Q: The target is gas vesicle protein F (GvpF) from Haloferax mediterranei: MSDNLYTYGVIEQEDIELEIDGVAGAERVYTVDYRTLSAVVSDIDTTDPERTDEDVQVHNTVLQHVLEYDGGRTVVPMSFGMAFKNGRTLKGVMRGARRALRSALNDIEGTVELGVKIITSSEGGVSHDAIRADIGDRLSELSINETENDLFSDRLVVNKSYLVARDRRDDFDAAIDTIEEEYGDELTVQYTGPWAPYNFVDIHIGADQQRGR

The starting binder is this antibody Fv: VH: EVQLVESGGGLVKPGGSLRLSCAASGFTFSKYAMHWVRQTPEKRLEWVATISSFGVYTYFPDSVKGRFTISRDNAKNSLYLQMNSLRAEDTAVYYCARFTYYDEQGEHRAFDVWGQGTTVTVSS VL: DIVMTQTPLSLSVTPGQPASISCKSSQRLYHSWNEDYLNWYLQKPGQSPQLLIYYVSKRASGVPDRFSGSGSGTDFTLKISRVEAEDVGVYYCMQATHRPYTFGGGTKVEIK

The two are predicted to dock like this:
């Protein structure tokens, strides 16, 4: 039997076992405890899993499922490919990162990430600055934090990720609907999520893995 | 068929100015963000400037910000780099590069087409 | 700025044998939804760079399937399953996740 563990993310200590598709053909996702934390894992035959589009999507689907499963919880997401030789090695990494993981869980408690892209129907006619200010004020008021991504197309006037409290999600959804109605055919809104808050945590676990090599 | 051809390189003294041009053909120029990337004599590659498809957004690294400007003329399928206050460390081969970011989810962020380059030498 | 460190600095490979190039970033390269904008370029002697691999593992148009990319987070690898004479040149990794966009220092591949 393989002792290797593929890690999706970290949550508050909780026993979870799900019979769902995991990375590299895994058929279940479960938790490994370390004190007040649990790592969300699958069994895997290697510590160097192949990165494919399919498995990147599986990784994200597992995290979304855990994020929303049984009333939802706070999830600190891990990058694709975090695999460890055994539970002892994984717990050693968690011990070394315990303060950072706890701080991350506290910083994003009860939140999800939502993605918003706003695309104009034409390159001119409506001020990009006016659209950004109007939409920005409305969505920022409903969020805890936001990050801005690069704008490479002049029709793309908003490209942001928002950190939103779960109890404000319906208000955020309603704001998106209102924006779509008010601007009509002038804008297309691409609205995505909920995601585990990838853009709002800064966990550096790779250094411990490198030293264990 | 897809081509990018740089011109305007040369020898210039420190503190001088130079304007590079890039002529694009074989594709719809106005659909792409464009970049300048330089290669130093030590063969290091450095990103220098970005301009969005119609020029609304521009980005620069701190090393050239305030000294370089990037512009484009979509009617002429042309990209430009104005370089002012040139320094010895600006000596390089300058490439214009087409940037692809289209897919079903948005961005890939890769330089899929490069020109042949134009050489800038900053020497007293 | 994100520092991209490539190893080895050079490779001398017998034709038909595999080659492997490592690229390591000073911080994680993921963007929204676990997206790593990590690319590989090949610069053949006397030529400008050309795109080889984008988005960690996707081959650019016309790139043979003997080239493959992998990795995530901070550790990325380019593999050539069987090196051919036309593969000679300098290989660069590049991250486009965080401005300023940065390149590795290059790995020169030669035929023995």
């Amino acid at each position: 039997m393989s002792d290797n563990l593929y890690t999706y993310g970290v949550i508050e200590q909780e026993d979870i076992e799900l019979e769902i598709d995991g990375v590299a053909g895994a058929e279940r996702v479960y938790t490994v405890d370390y004190r007040t934390l649990s790592a969300v894992v699958s069994d895997i035959d290697t510590t160097d899993p192949e990165r494919t589009d399919e498995d990147v999507q599986v990784h994200n689907t597992v995290l979304q499922h855990v994020l929303e499963y049984d009333g939802g919880r706070t999830v600190v997401p891990m990058s694709f490919g975090m695999a460890f030789k055994n539970g002892r090695t994984l717990k050693g990494v968690m011990r070394g990162a315990r303060r950072a993981l706890r701080s991350a869980l506290n910083d994003i408690e009860g939140t999800v990430e939502l993605g918003v892209k706003i695309i104009t129907s034409s390159e001119g006619g409506v001020s990009h600055d006016a659209i950004r200010a109007d939409i920005g004020d409305r969505l920022s008021e409903l969020s805890i934090n936001e990050t801005e991504n690069d704008l490479f197309s002049d029709r793309l006037v908003v490209n942001k990720s928002y950190l939103v409290a779960r109890d404000r999600r319906d208000d955020f959804d309603a704001a998106i609907d209102t924006i779509e109605e008010e601007y009509g055919d002038e804008l297309t809104v691409q609205y995505t999520g909920p995601w585990a808050p990838y853009n709002f945590v800064d966990i550096h676990i790779g250094a411990d893995q490198q030293r264990g090599r | 068929e897809v081509q990018l051809v740089e011109s305007g390189g040369g020898l210039v003294k420190p503190g001088g100015s130079l304007r590079l041009s890039c002529a694009a053909s074989g594709f719809t120029f106005s659909k792409y963000a464009m970049h300048w990337v330089r290669q130093t004599p030590e063969k290091r590659l450095e990103w220098v400037a970005t301009i969005s498809s119609f020029g609304v957004y521009t980005y620069f690294p701190d090393s050239v910000k305030g000294r370089f400007t990037i512009s484009r003329d979509n009617a002429k399928n042309s990209l430009y780099l104005q370089m002012n206050s040139l320094r010895a460390e600006d000596t390089a081969v300058y490439y214009c590069a087409r940037f692809t970011y289209y897919d079903e989810q948005g961005e890939h962020r890769a330089f899929d087409v490069w020109g042949q380059g134009t050489t800038v030498t900053v020497s007293s | 700025d994100i520092v991209m460190t490539q190893t080895p600095l050079s490779l001398s490979v017998t034709p038909g044998q595999p080659a492997s190039i490592s690229c390591k970033s000073s911080q994680r390269l993921y963007h929204s939804w676990n997206e790593d904008y990590l690319n590989w370029y090949l610069q053949k002697p006397g030529q400008s760079p050309q795109l080889l691999i984008y988005y960690v593992s996707k081959r650019a148009s016309g790139v043979p399937d003997r080239f493959s990319g992998s990795g995530s987070g901070t550790d990325f690898t380019l593999k050539i399953s069987r090196v051919e004479a036309e593969d000679v040149g300098v290989y660069y990794c590049m991250q486009a996740t965080h401005r300023p966009y940065t390149f590795g220092g290059g790995t020169k591949v030669e035929i023995k």

Where do they meet?

A: The VH loops surround target Phe152 and hydrogen bond to Asp154. The first VL loop lies against target Trp195 and Tyr198, while VL salt bridges reach Arg51, Asp53 and Asp150. All structures and binding effects here come from a prediction model, not from laboratory measurement. Numbering is sequential along each chain, and residues without a VH or VL label belong to the target.

Q: VL Asn34 rests against Ser79, Phe80 and Tyr198 and hydrogen bonds with Arg51 and the Phe80 backbone. What is the predicted effect of VL N34H on binding?

A: Negative, so the start remains the current lead. The mutant cannot be placed reliably on the target. Perhaps a ring cannot reproduce the small amide's hydrogen bonding.

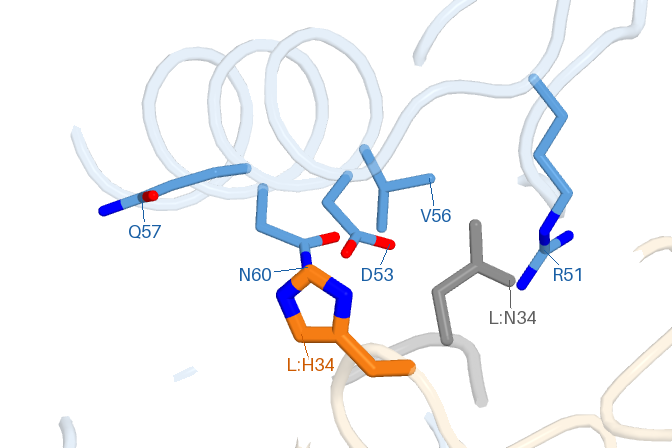
VL N34H is shown with the old binder overlaid on the new pose, the old side chain gray, the new one orange, and target Arg51, Asp53 and Asn60 blue. Dashes in these pictures mark polar contacts in a single prediction; the text follows the consensus of the predictions, so the two can differ.

Q: VL Ser32 hydrogen bonds to Ser161 and Asn199. Is predicted binding lower or higher after VL S32Y?

A: Lower, and serine stays. No dependable binding arrangement emerges, though tyrosine may simply be too large here.

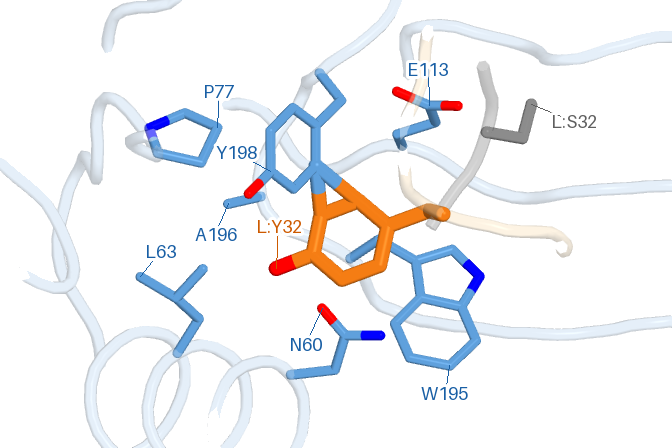
VL S32Y is shown with target Glu113, Trp195 and Tyr198.

Q: VH Glu104, in CDR-H3, has no lasting contact with the target. Is VH E104F a predicted improvement or a regression?

A: An improvement, and it becomes the current lead. The ring settles against Ile119, Ser153 and Leu156, although VH Gly55 loses its backbone hydrogen bond to Asp154. Phenylalanine probably covers a largely nonpolar patch that offers glutamate little.

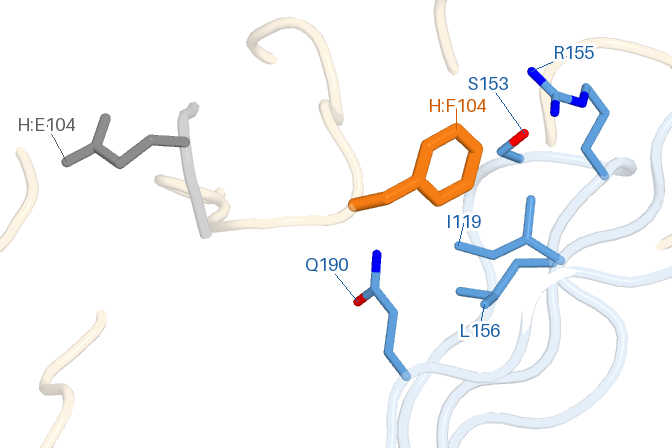
VH E104F is shown with target Ile119, Ser153 and Leu156, the old binder overlaid on the new pose.

Q: In the current lead, VL Ser32 hydrogen bonds to Asn199. Would leaving VL S32L off a panel mean missing a better binder?

A: No, it is predicted to bind about the same, and the swap is not kept. Leucine touches Glu113, Trp195 and Tyr198, so packing may compensate for the missing hydrogen bond.

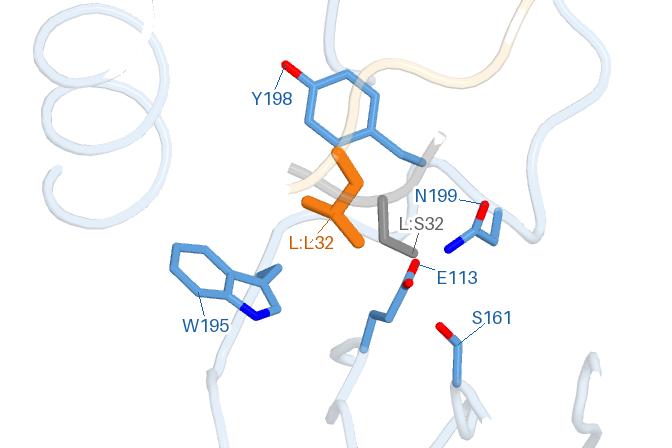
VL S32L is shown with target Glu113, Trp195, Tyr198 and Asn199.

Q: VH Phe99, in CDR-H3, sits against Phe152. What is the computed effect of VH F99K?

A: Strongly negative, so the current lead stands. The model finds no convincing complex. A likely reason is that a flexible, charged chain replaces a ring beside the target's own ring.

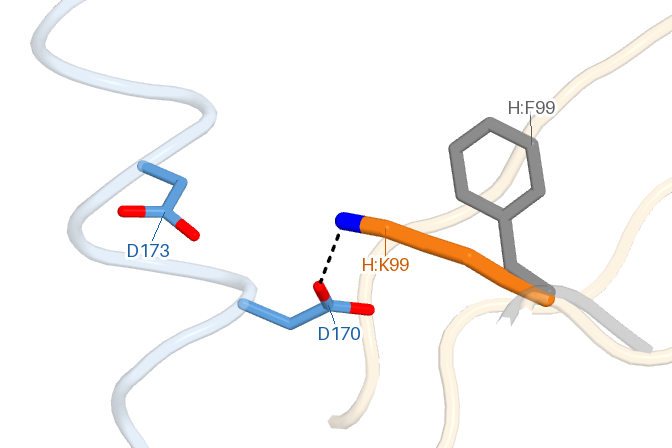
VH F99K is shown with target Asp170 and Asp173, the old binder overlaid on the new pose.

Q: VH F99S replaces the same neighbor of Phe152. Is modelled binding lower or higher?

A: Much lower, again without a reliable placement, and the swap is dropped. Serine is uncharged, which suggests that losing the ring is costly in itself.

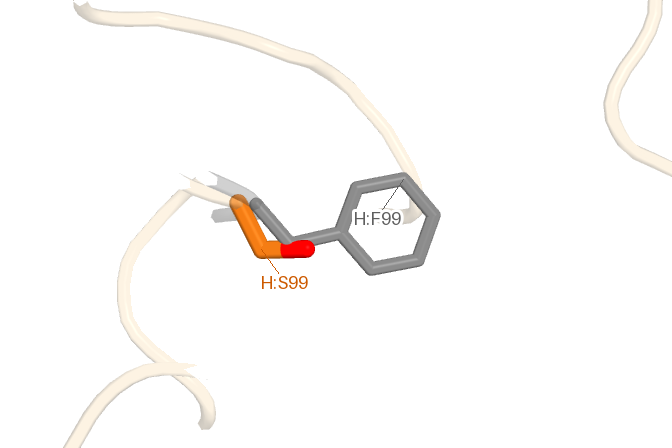
VH F99S is shown with the old binder overlaid on the new pose.

Q: And VH F99H, at that same contact with Phe152: an improvement or a regression?

A: A predicted improvement, and it joins VH E104F in the current lead. Histidine still lies against Phe152. VH Gly55 regains its bond to Asp154 and VH Tyr57 now touches that residue, while VL His31 lets go of Asn149. A smaller, more polar ring may preserve the packing while letting CDR-H2 settle.

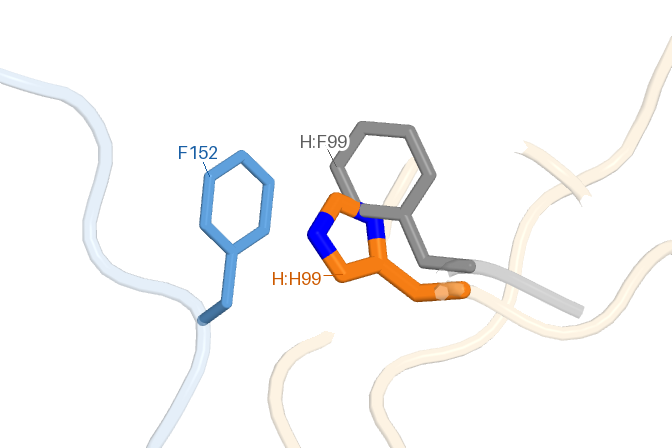
VH F99H is shown with target Phe152.

Q: In CDR-H2, VH Ser53 hydrogen bonds with the Phe152 backbone and Asp154, and VH Phe54 touches Glu123 and Asp154. VH His99 meets Phe152. Would skipping VH S53L + F54K + H99I mean missing a better binder?

A: No, drop it; predicted binding falls sharply, and no trustworthy structure results. Losing the serine hydroxyl or the histidine ring could each matter, but this mutant cannot separate the swaps.

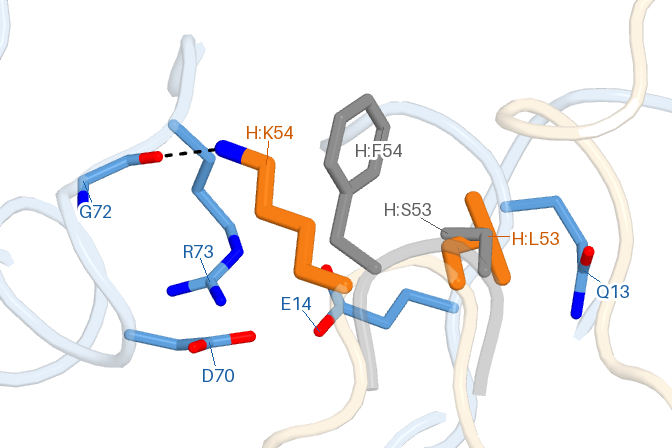
VH S53L + F54K is shown with target Gln13, Glu14, Asp70 and Arg73, the old binder overlaid on the new pose.

Q: VH Ala33, in CDR-H1, touches Phe152, VH Gly106 has no regular partner, and VL His31 only grazes Tyr198 and Asn199. What is the predicted effect of VH A33W + VH G106R + VL H31F?

A: Strongly negative, and none is kept. The tryptophan contacts Leu151, Phe152 and Ser153, the arginine pairs with Asp53, and the phenylalanine meets Glu148 and Asn149. But the binder shifts, and VH Thr50, VH Ser52 and VH Ser53 lose contacts with Phe152. Tryptophan may crowd that pocket, though its role is not isolated. New contacts need not repay the loss of existing ones.

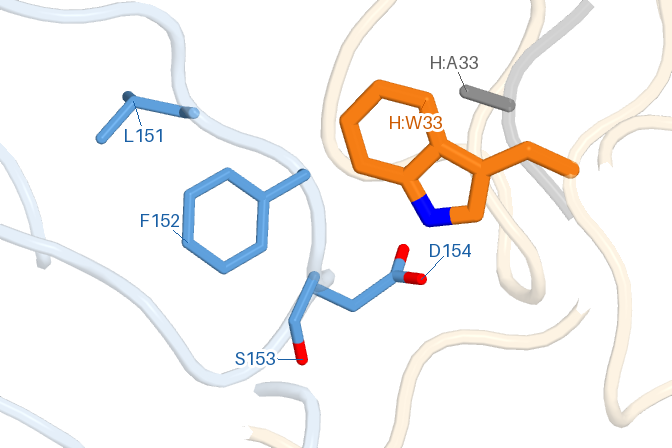
VH A33W is shown with target Leu151, Phe152, Ser153 and Asp154.

Q: VL Arg99, in CDR-L3, forms a salt bridge with Asp150, while VH Gly106 remains unengaged. Is expected binding lower or higher after VH G106R + VL R99K?

A: Neither; it is essentially the same, so the current lead stays. Lysine keeps the salt bridge, suggesting that either positive side chain serves. The new arginine finds no consistent partner.

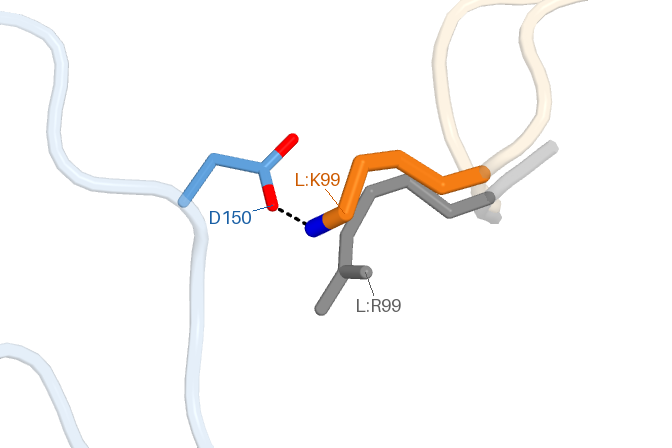
VL R99K is shown with target Asp150.

Q: VH Phe54 and VH Val56 both touch Asp154 and bond to it through their backbones, and the former also meets Glu123. VH Gly106 is still free. Is VH F54G + V56S + G106K an improvement or a regression?

A: A predicted improvement, and all three enter the current lead. Both backbone bonds survive, and the new serine adds a side-chain bond to Asp154 as VH Ser53 gives one up. The lysine merely brushes Asp53. Elsewhere, VH Tyr57 reaches Arg132 and VH Tyr102 meets Phe152. Smaller residues may let CDR-H2 wrap the aspartate more comfortably, but no single swap can be credited.

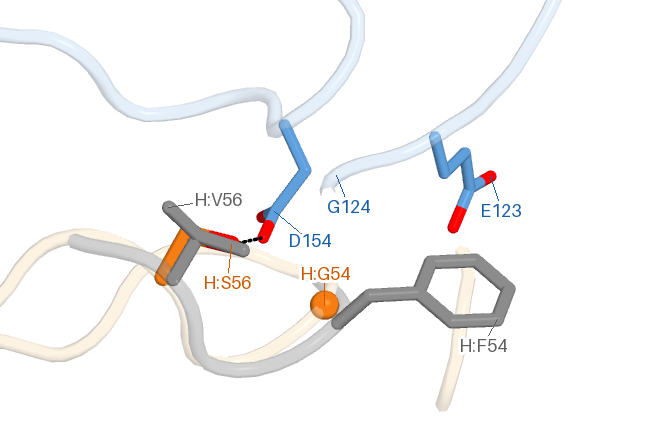
VH F54G + V56S is shown with target Glu123, Gly124 and Asp154.

Q: VH His99 lies against Phe152. VL Trp33 rests on Trp195 and Tyr198, with a backbone bond to Asn60. Would omitting VH H99W + VL W33L mean missing a better binder?

A: No, computed binding is about equal, and neither is carried forward. The new tryptophan still meets Phe152, consistent with a preference for rings there. Leucine retains the aromatic neighbors and the backbone bond.

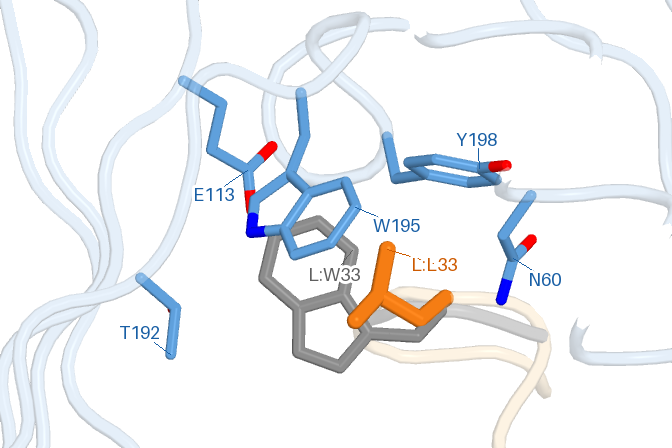
VL W33L is shown with target Asn60, Trp195 and Tyr198.

Q: VL W33K replaces that same tryptophan beside Trp195 and Tyr198. Its predicted effect?

A: Neutral, leaving the current lead unchanged. Lysine also lies along both rings and keeps the backbone bond to Asn60. Its hydrocarbon stem probably supplies enough packing.

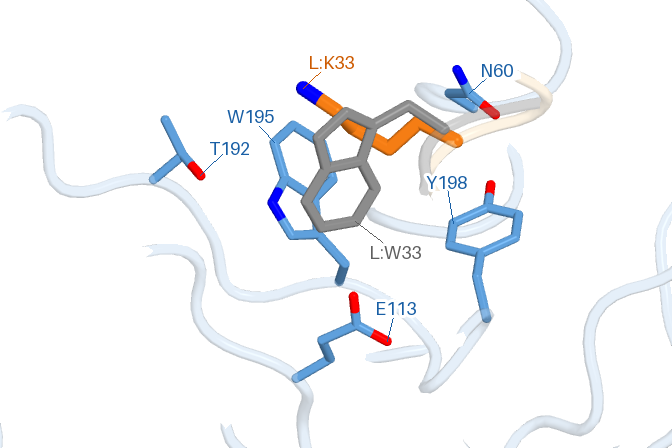
VL W33K is shown with target Asn60, Glu113, Trp195 and Tyr198.

Q: VL Ser32 now hydrogen bonds to Ser161 and Asn199. Is modelled binding lower or higher after VL S32N?

A: Neither, so serine stays. Asparagine keeps both partners and adds Asn149, while VH Tyr57 loses Arg132. The gains and losses may cancel.

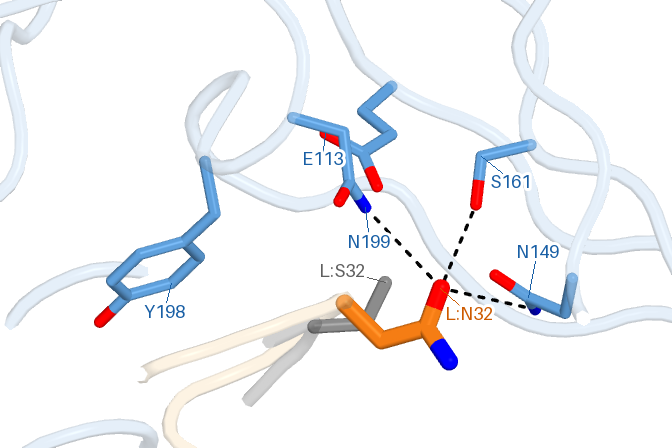
VL S32N is shown with target Asn149, Ser161 and Asn199.

Q: Which design comes out best overall?

A: The one carrying VH F54G + V56S + F99H + E104F + G106K, with VL unchanged. It is predicted to bind far better than the start, with a confidently modelled interface.

Its sequence is: VH: EVQLVESGGGLVKPGGSLRLSCAASGFTFSKYAMHWVRQTPEKRLEWVATISSGGSYTYFPDSVKGRFTISRDNAKNSLYLQMNSLRAEDTAVYYCARHTYYDFQKEHRAFDVWGQGTTVTVSS VL: DIVMTQTPLSLSVTPGQPASISCKSSQRLYHSWNEDYLNWYLQKPGQSPQLLIYYVSKRASGVPDRFSGSGSGTDFTLKISRVEAEDVGVYYCMQATHRPYTFGGGTKVEIK

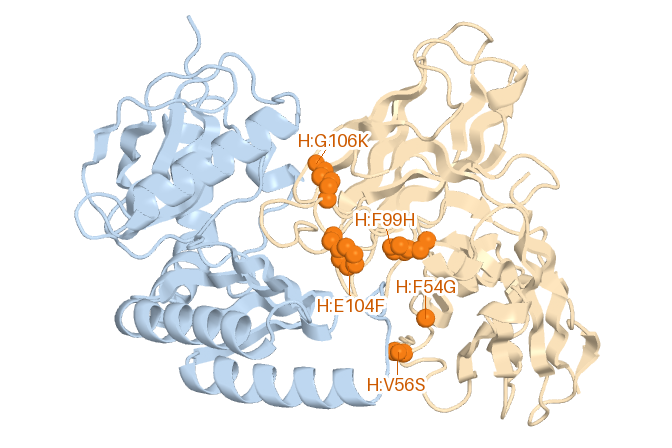
The final complex shows the target in pale blue, the binder in pale orange, and side chains that differ from the start as orange spheres.

Q: What does this target want from a binder?

A: The predictions favor a close fit around its loop from Asp150 to Leu156. Phe152 prefers a ring at VH 99, where histidine beats phenylalanine, and probably a small neighbor at VH 33. Asp154 suits the backbone and serine hydrogen bonds of VH 52 to 56. Ile119 and Leu156 reward phenylalanine at VH 104, and Asp150 pairs with a positive side chain at VL 99.

Near Trp195 and Tyr198 there is more freedom: VL 32 accepts serine, leucine or asparagine, and VL 33 need not be aromatic. The predictions argue against tyrosine at VL 32, histidine in place of VL Asn34, lysine or serine at VH 99, and combinations that pull CDR-H2 away from Phe152.